User: What is the target, and where does the binder sit?

Expert: It is a peptidase from Sphingomonadales, possibly just one domain. The site is mostly loops, offering aromatic and aliphatic side chains alongside charged ones.

User: Here are the starting sequences.

Target: MTIAIDWPLDANRIRRGMLNHTFGMVRRNSDGSRRPHQGWDFEAKPGTPCYAVADGQVVAVRNAGAYGLQVVIRFLFDFDDDGDADPLFAFYAHLSRADVKTGDHVERGQKIGETGNSGNARGMRGADQHLHFELRTVPIAGRGLGNRYSPMAIFRHCPLDAPAERLAA

Minibinder: MREWAINQLKNSKNKKAALATVFDALMSTGDPKIKKIKDKFLAKPKKSKEELKELKKELIKEIKKIFGQ

A model of the two together, with the target as the first chain:
Amino acid sequence: MTIAIDWPLDANRIRRGMLNHTFGMVRRNSDGSRRPHQGWDFEAKPGTPCYAVADGQVVAVRNAGAYGLQVVIRFLFDFDDDGDADPLFAFYAHLSRADVKTGDHVERGQKIGETGNSGNARGMRGADQHLHFELRTVPIAGRGLGNRYSPMAIFRHCPLDAPAERLAA
Amino acid sequence: MREWAINQLKNSKNKKAALATVFDALMSTGDPKIKKIKDKFLAKPKKSKEELKELKKELIKEIKKIFGQ
Repeated sequence: MTIAIDWPLDANRIRRGMLNHTFGMVRRNSDGSRRPHQGWDFEAKPGTPCYAVADGQVVAVRNAGAYGLQVVIRFLFDFDDDGDADPLFAFYAHLSRADVKTGDHVERGQKIGETGNSGNARGMRGADQHLHFELRTVPIAGRGLGNRYSPMAIFRHCPLDAPAERLAA
Repeated sequence: MREWAINQLKNSKNKKAALATVFDALMSTGDPKIKKIKDKFLAKPKKSKEELKELKKELIKEIKKIFGQ
């Protein structure tokens, strides 16, 4: 079973075009030690529409903690194109609004909400305003880099310079 | 990073996803060999099991070199 993927925003660029806003042990604490970033930050002014990356089902809408307002969409993806699709969970955070509820079915490209500054993004301004996006293998992932793949696994391109544009269904 | 990356490549359920994940995590190193291996990975959308195995071996070798012993 093959699932088509599209980008979560109309224009998708890594926040400030910088690698420390991508997936990995790419950030640093004040003492110089490395710290995980669990997904990609896409630059976005609050109020930017965001969309389902694939056909799927909303499994959570929550507003809590460092992630703020968050939506989780379960979808199937066939990494090997062999008809054996795996469940994945698209995680959207720091939203200003969710246009969907837990249990809703969504189509790829359906508007599911709008970006914002909720949670620990409160007070961020200008080029630091973003959508935090994770690709998870479980609906609720823990600390660190576990239970996640990089968004590279489905998008196959990391848009550091020129924005990657949504194809629109 | 070394142990995590090798664990992803050896133990992940899906080799393609693991490769993409590790390439993303290692791009900040600036290592030109990592970039070359990534470019091979991205050049063709479908890869055989053998091709993925070879990419994994190349990547593990470079990870060990970059992060030392």

What evidence are we using?

Expert: Every structure and outcome here is computed, not measured. Each variant is compared with the baseline, the best design so far. Edits always name binder residues.

User: In helix 2, K16 hydrogen-bonds to target F79's backbone, A17 touches target F79 and Y149, and D24 hydrogen-bonds to target W40 and S150. Loop residue K46 grazes target D81. Should I prioritize K16R+A17V+D24P+K46R?

Expert: No, predicted binding falls, and no reliable pose emerges. Proline removes the carboxylate and may distort the helix, though any of the edits could contribute.

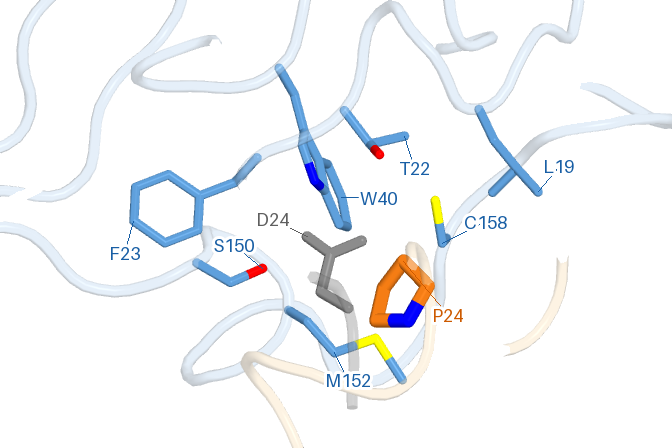
D24P near target W40, S150 and M152, with the old side chain gray, the new one orange and target residues blue. These views use one predicted model apiece and draw its polar contacts as dashes; only those that persist from model to model count as bonds in the text.

User: W4, in helix 1, rests against target F23 and L145; L42, in helix 3, meets target R156. Is binding gained or reduced with W4M+L42V+K46N?

Expert: Reduced, in the prediction, with the binder's placement uncertain. Smaller side chains at 4 and 42 may cover the target less well, but their effects aren't separated.

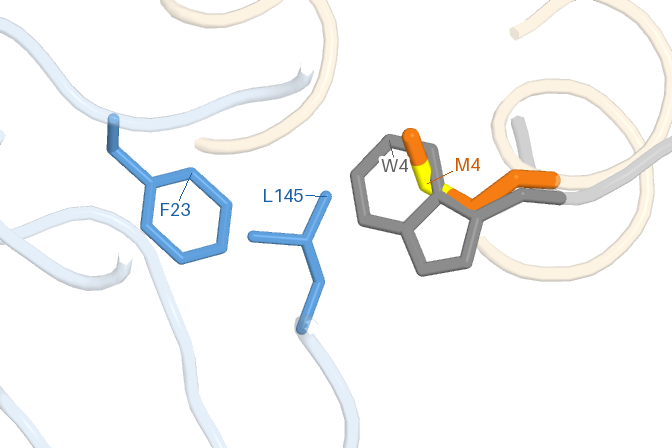
W4M beside target F23 and L145.

User: Loop residues S12 and K13 respectively brush target Y149 and form a salt bridge with target D86. F41's backbone, in helix 3, hydrogen-bonds to target R156. Estimate what S12M+K13R+D24P+F41Y does to binding.

Expert: It likely impairs it, and no dependable pose is predicted. The mid-helix proline is again a suspect, without being isolated.

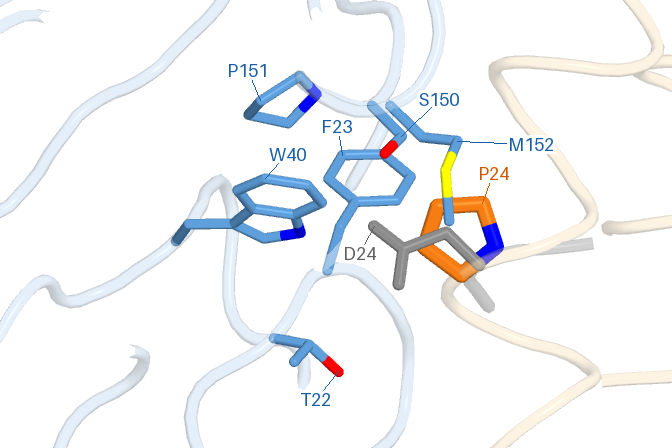
D24P near target W40, S150 and M152, overlaid on the baseline pose.

User: Tell me plainly whether F41Q alone, at that backbone contact with target R156, helps or harms.

Expert: It harms predicted binding and leaves the pose unresolved. The contacts don't explain this, since glutamine has the same backbone. Perhaps the ring helps hold helix 3 in place.

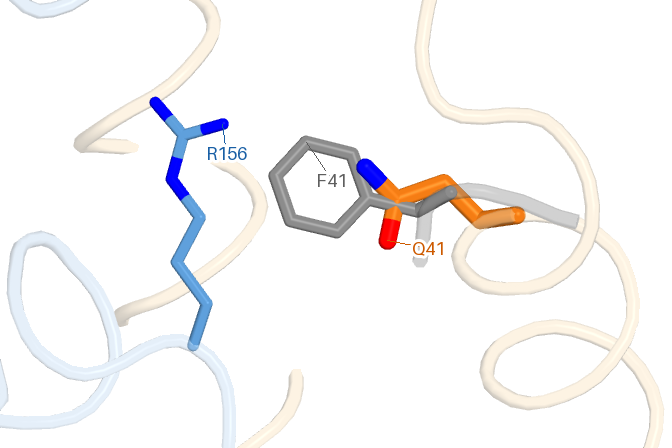
F41Q beside target R156.

User: Besides bonding to target W40 and S150, D24 lies against target M152. Report the expected outcome of D24E.

Expert: Binding is likely impaired, with no trustworthy pose. The charge is conserved, so the extra methylene probably puts the carboxylate out of register with its partners.

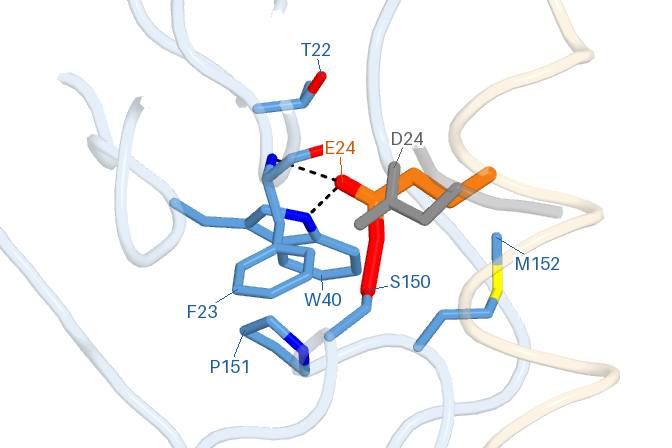
D24E near target W40, S150 and M152.

User: A18, in helix 2, only skims target Y149. Should I prioritize A18E?

Expert: No, computed binding falls and the docking becomes uncertain. A longer, charged side chain may be hard to accommodate beside that ring.

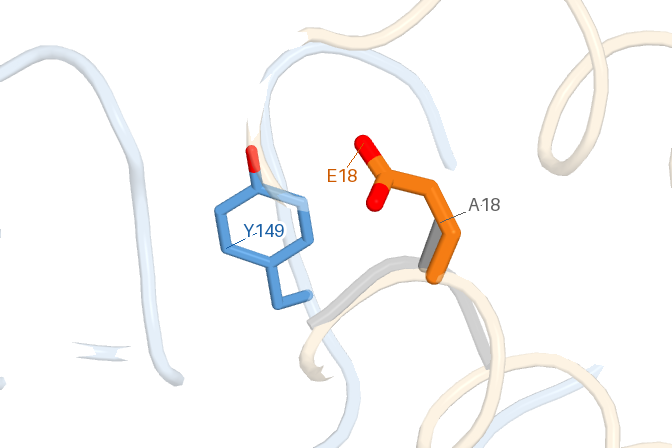
A18E beside target Y149.

User: In helix 2, A20 nestles against target M152 and A153, while T21 touches target F23, Y149 and S150, hydrogen-bonding to the S150 backbone. Loop residue K44 grazes target R156. Is binding gained or reduced with A20F+T21V+K44L?

Expert: The prediction is reduced binding, without a settled pose. Phenylalanine could crowd alanine's space, and valine lacks threonine's hydroxyl; either might matter.

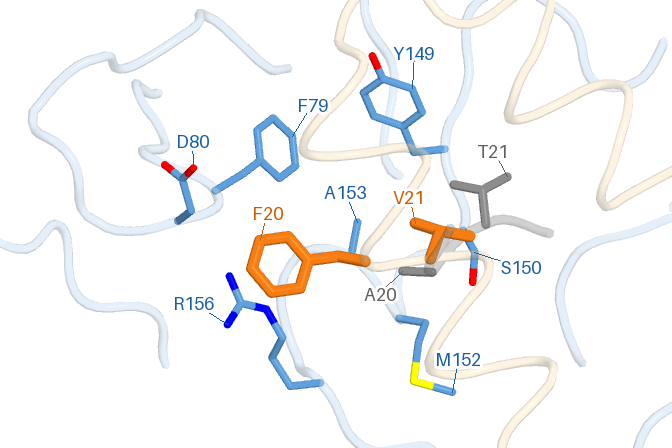
T21V and A20F near target Y149, S150, M152 and A153.

User: Back to the backbone bond with target R156: estimate the effect of F41A.

Expert: It likely impairs binding, and the model cannot place the binder reliably. Alanine suits helices, so this result, like glutamine's, suggests the phenyl ring itself matters.

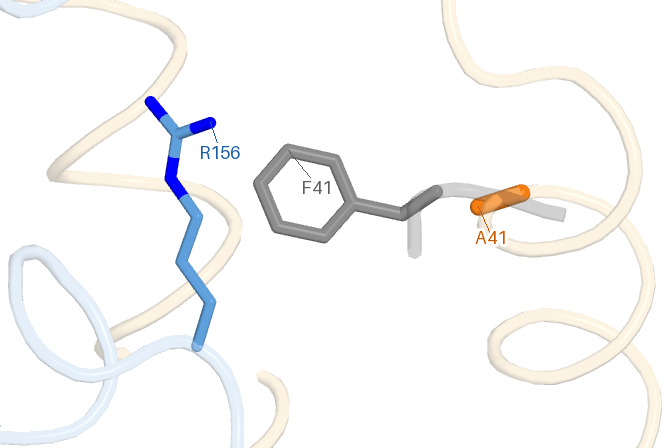
F41A beside target R156.

User: A25, in helix 2, lightly touches target F23, G24 and V26. Does W4E+D24L+A25E+F41Y, which also changes the contacts described at 4, 24 and 41, help or harm?

Expert: It harms, by prediction, and yields no convincing pose. Charges arrive beside nonpolar surfaces while leucine removes hydrogen-bonding capacity, so there are several possible causes.

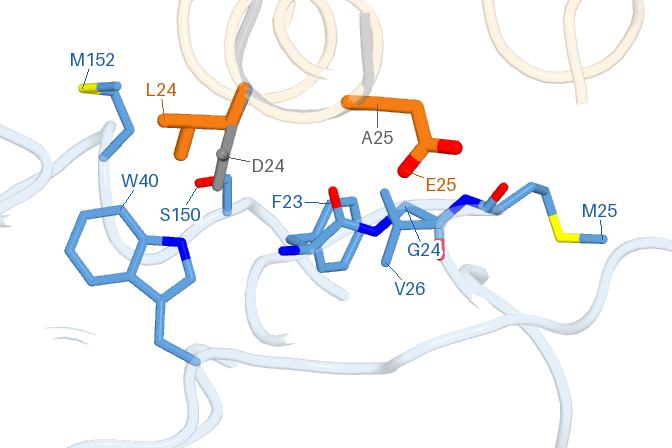
D24L and A25E near target F23, V26, W40 and S150, overlaid on the baseline pose.

User: Report the expected outcome of W4F+S12M+D24Y, at the positions facing target F23, Y149 and W40 respectively.

Expert: Binding is likely comparable, but in a different pose, and the baseline stays. F4 only brushes target F23, M12 rests on target Y149, and Y24 contacts target M152 and R156, hydrogen-bonding to the latter. These contacts may offset those lost, so D24 seems tied to the original pose rather than indispensable.

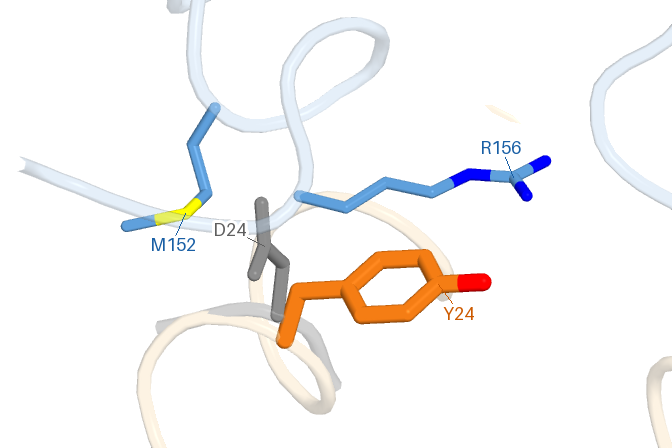
D24Y near target M152 and R156, with the old binder overlaid on the new pose.

User: Should I prioritize W4E alone, replacing the ring against target F23 and L145?

Expert: No, modelled binding falls and no clear pose remains. A carboxylate is probably a poor partner for this hydrophobic patch.

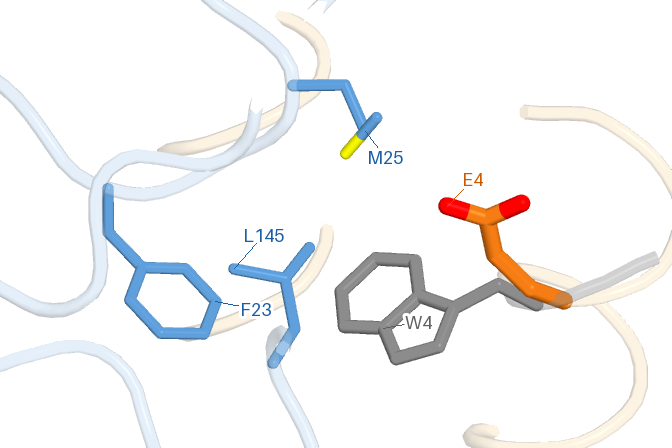
W4E near target F23, M25 and L145, overlaid on the baseline pose.

User: K16 sits near the like-charged target R156, which F41 and L42 contact, and A25 skims target F23. Is binding gained or reduced with K16E+A25Q+F41W+L42M?

Expert: Reduced, as computed, with an uncertain pose. Glutamate might ease the repulsion but would also neighbor target D80 and D81, and the other edits confound the result.

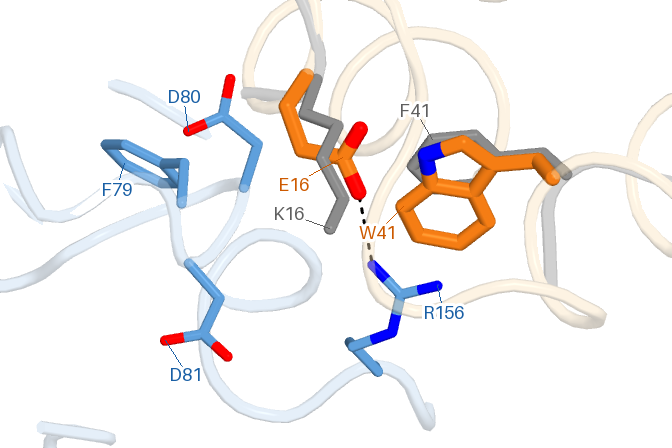
K16E and F41W near target F79, D80, D81 and R156.

User: S28, in helix 2, makes only glancing contact with target L19 and V26. Estimate the effect of S28Y.

Expert: It likely improves predicted binding, and this becomes the baseline. Y28 lies against target V26 and R34, and D24 gains a hydrogen bond to target T22. The ring probably covers surface that serine cannot reach.

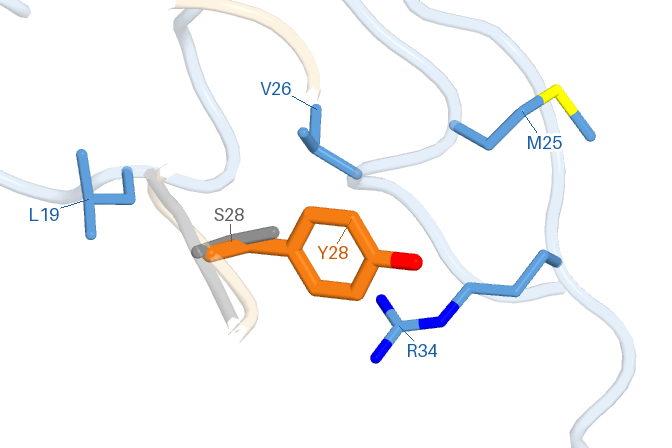
S28Y near target L19, V26 and R34.

User: In this baseline, loop residue N14 touches target F79 and hydrogen-bonds to target D80, K15 in helix 2 has no lasting contact, and Y28 meets target V26 and R34. Does N14S+K15L+Y28P help or harm?

Expert: It harms predicted binding greatly, leaving no reliable pose. Proline removes the ring and may disrupt helix 2, though the other edits could contribute.

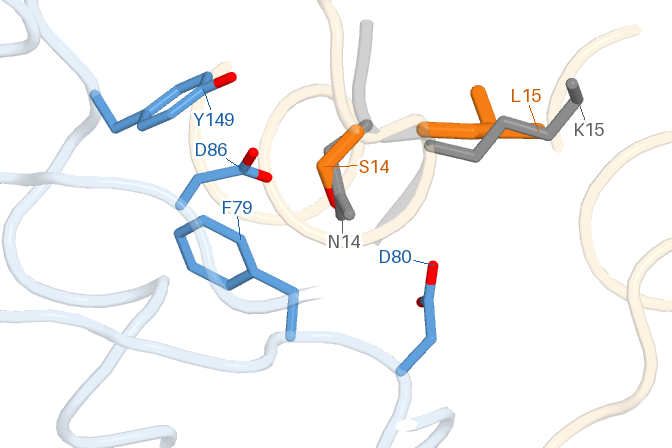
N14S and K15L near target F79, D80 and D86.

User: A17 rests on target F79 and Y149, the binder's own F23 grazes target M152, and D24 bonds to target T22, W40 and S150. Report the expected outcome of A17Y+F23K+D24R.

Expert: Binding is likely much impaired, with placement unresolved. Added bulk at 17, a lost ring at 23 and reversed charge at 24 are all plausible causes.

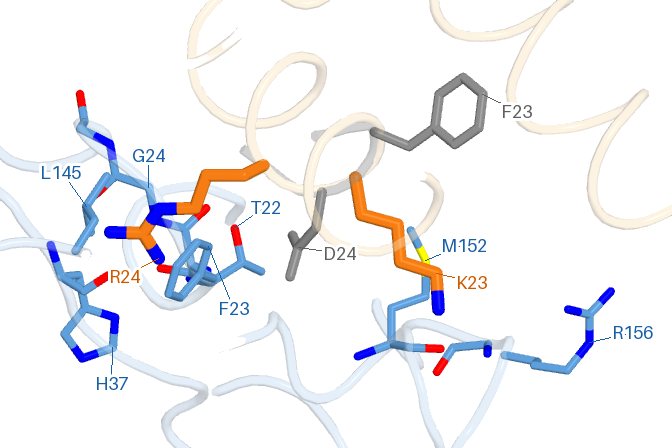
D24R and F23K near target T22, F23 and M152, overlaid on the baseline pose.

User: Should I prioritize N14S alone, at the contact with target F79 and D80?

Expert: No, expected binding falls. S14 still touches target F79 but loses the bond to target D80, probably because it is too short. D24 also loses its bond to target T22, and K16 is again near target R156. The drop is smaller than with N14S+K15L+Y28P, implicating the other edits there too.

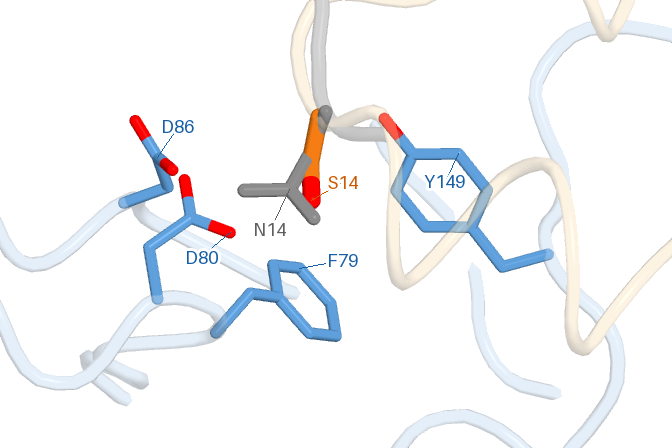
N14S near target F79 and D80.

User: M27, in helix 2, touches target L19, K44 grazes target R156, and K56, in helix 4, has no lasting contact. Is binding gained or reduced with M27R+K44R+K56Q?

Expert: Gained, by a large predicted margin, making this the baseline. R27 keeps target L19, adds target C158 and forms a salt bridge with target D161, while R44 and Q56 make no persistent contact. Arginine's long stem and charged tip make R27 the likeliest contributor, though it isn't isolated.

Elsewhere, Y28 trades target V26 for L19, F41 settles against target R156, and D24 exchanges target T22 and F23 for M152.

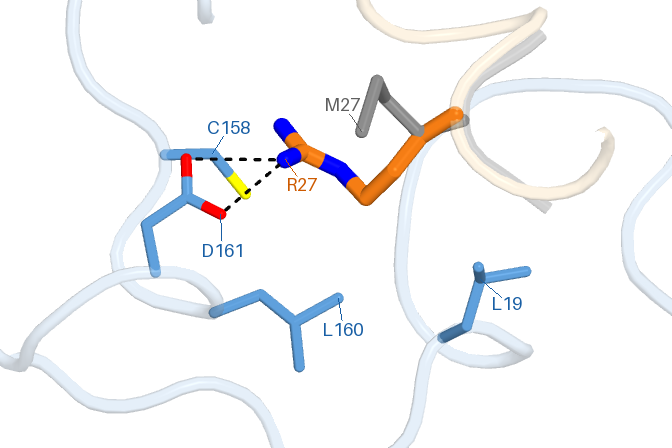
M27R near target L19, C158 and D161.

User: In helix 1, Q8 brushes target R148. E3 in that helix and loop residues K47 and Q69 have no lasting contacts. Estimate the effect of E3D+Q8M+K47H+Q69N.

Expert: It likely improves computed binding and becomes the baseline. M8 lies against target Y149, while the other edited residues stay clear. K13 now nestles against target D86 and R44's backbone bonds to target R156, although K16 is close to that positive charge again. Methionine against an aromatic ring plausibly helps, but the gain belongs to the set.

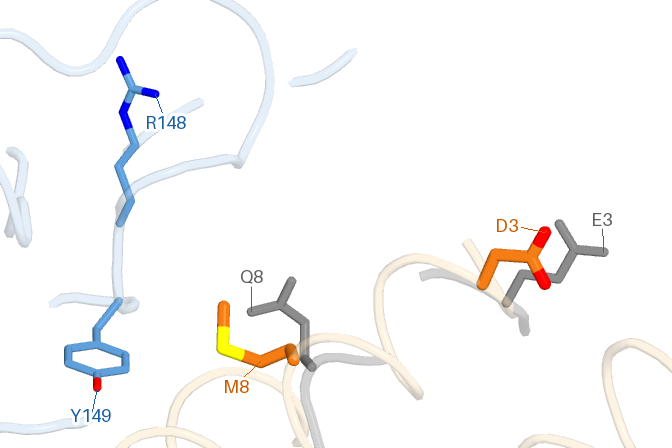
Q8M and E3D with target R148 and Y149.

User: Which design is best overall?

Expert: That last variant, which carries E3D+Q8M+M27R+S28Y+K44R+K47H+K56Q+Q69N. Its predicted binding is far better than the start's, and its interface is modelled with confidence.

Final sequence: MRDWAINMLKNSKNKKAALATVFDALRYTGDPKIKKIKDKFLARPKHSKEELKELQKELIKEIKKIFGN

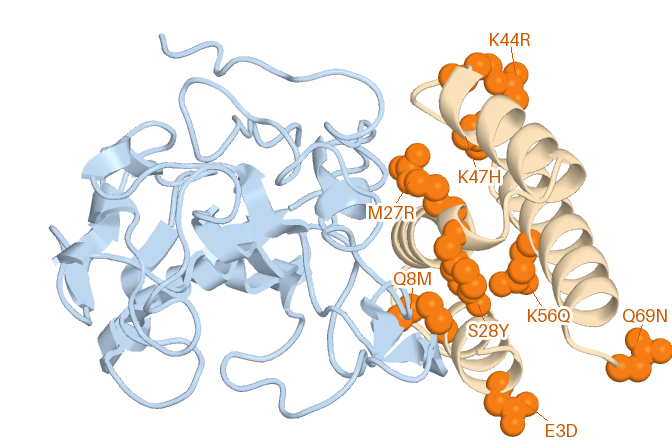
The final complex, with the target pale blue, the binder pale orange and side chains that differ from the start as orange spheres.

User: So what does this target want from a binder?

Expert: The predictions favor a central helix with small residues at 17, 18 and 20, a threonine at 21 bonding to target S150's backbone, and a short carboxylate at 24 for target W40 and S150. Farther along, they favor a long positive side chain at 27 reaching target D161 and an aromatic at 28 against target L19, V26 and R34.

Around that helix, they favor hydrophobic residues at 4 for target F23 and L145 and at 8 for target Y149, asparagine at 14 for target D80, and phenylalanine at 41 with leucine at 42 beside target R156. Lysines at 13 and 46 pair with target D86 and D81 in the final model. Single edits support the choices at 4, 14, 18, 24, 28 and 41; the rest depend on combined edits or modelled contacts.

The predictions argue against glutamate at 4, 18 or 24, serine at 14, and removing the ring at 41. Proline in helix 2 and extra bulk at 17 or 20 also look unfavorable, though these appear only alongside other edits.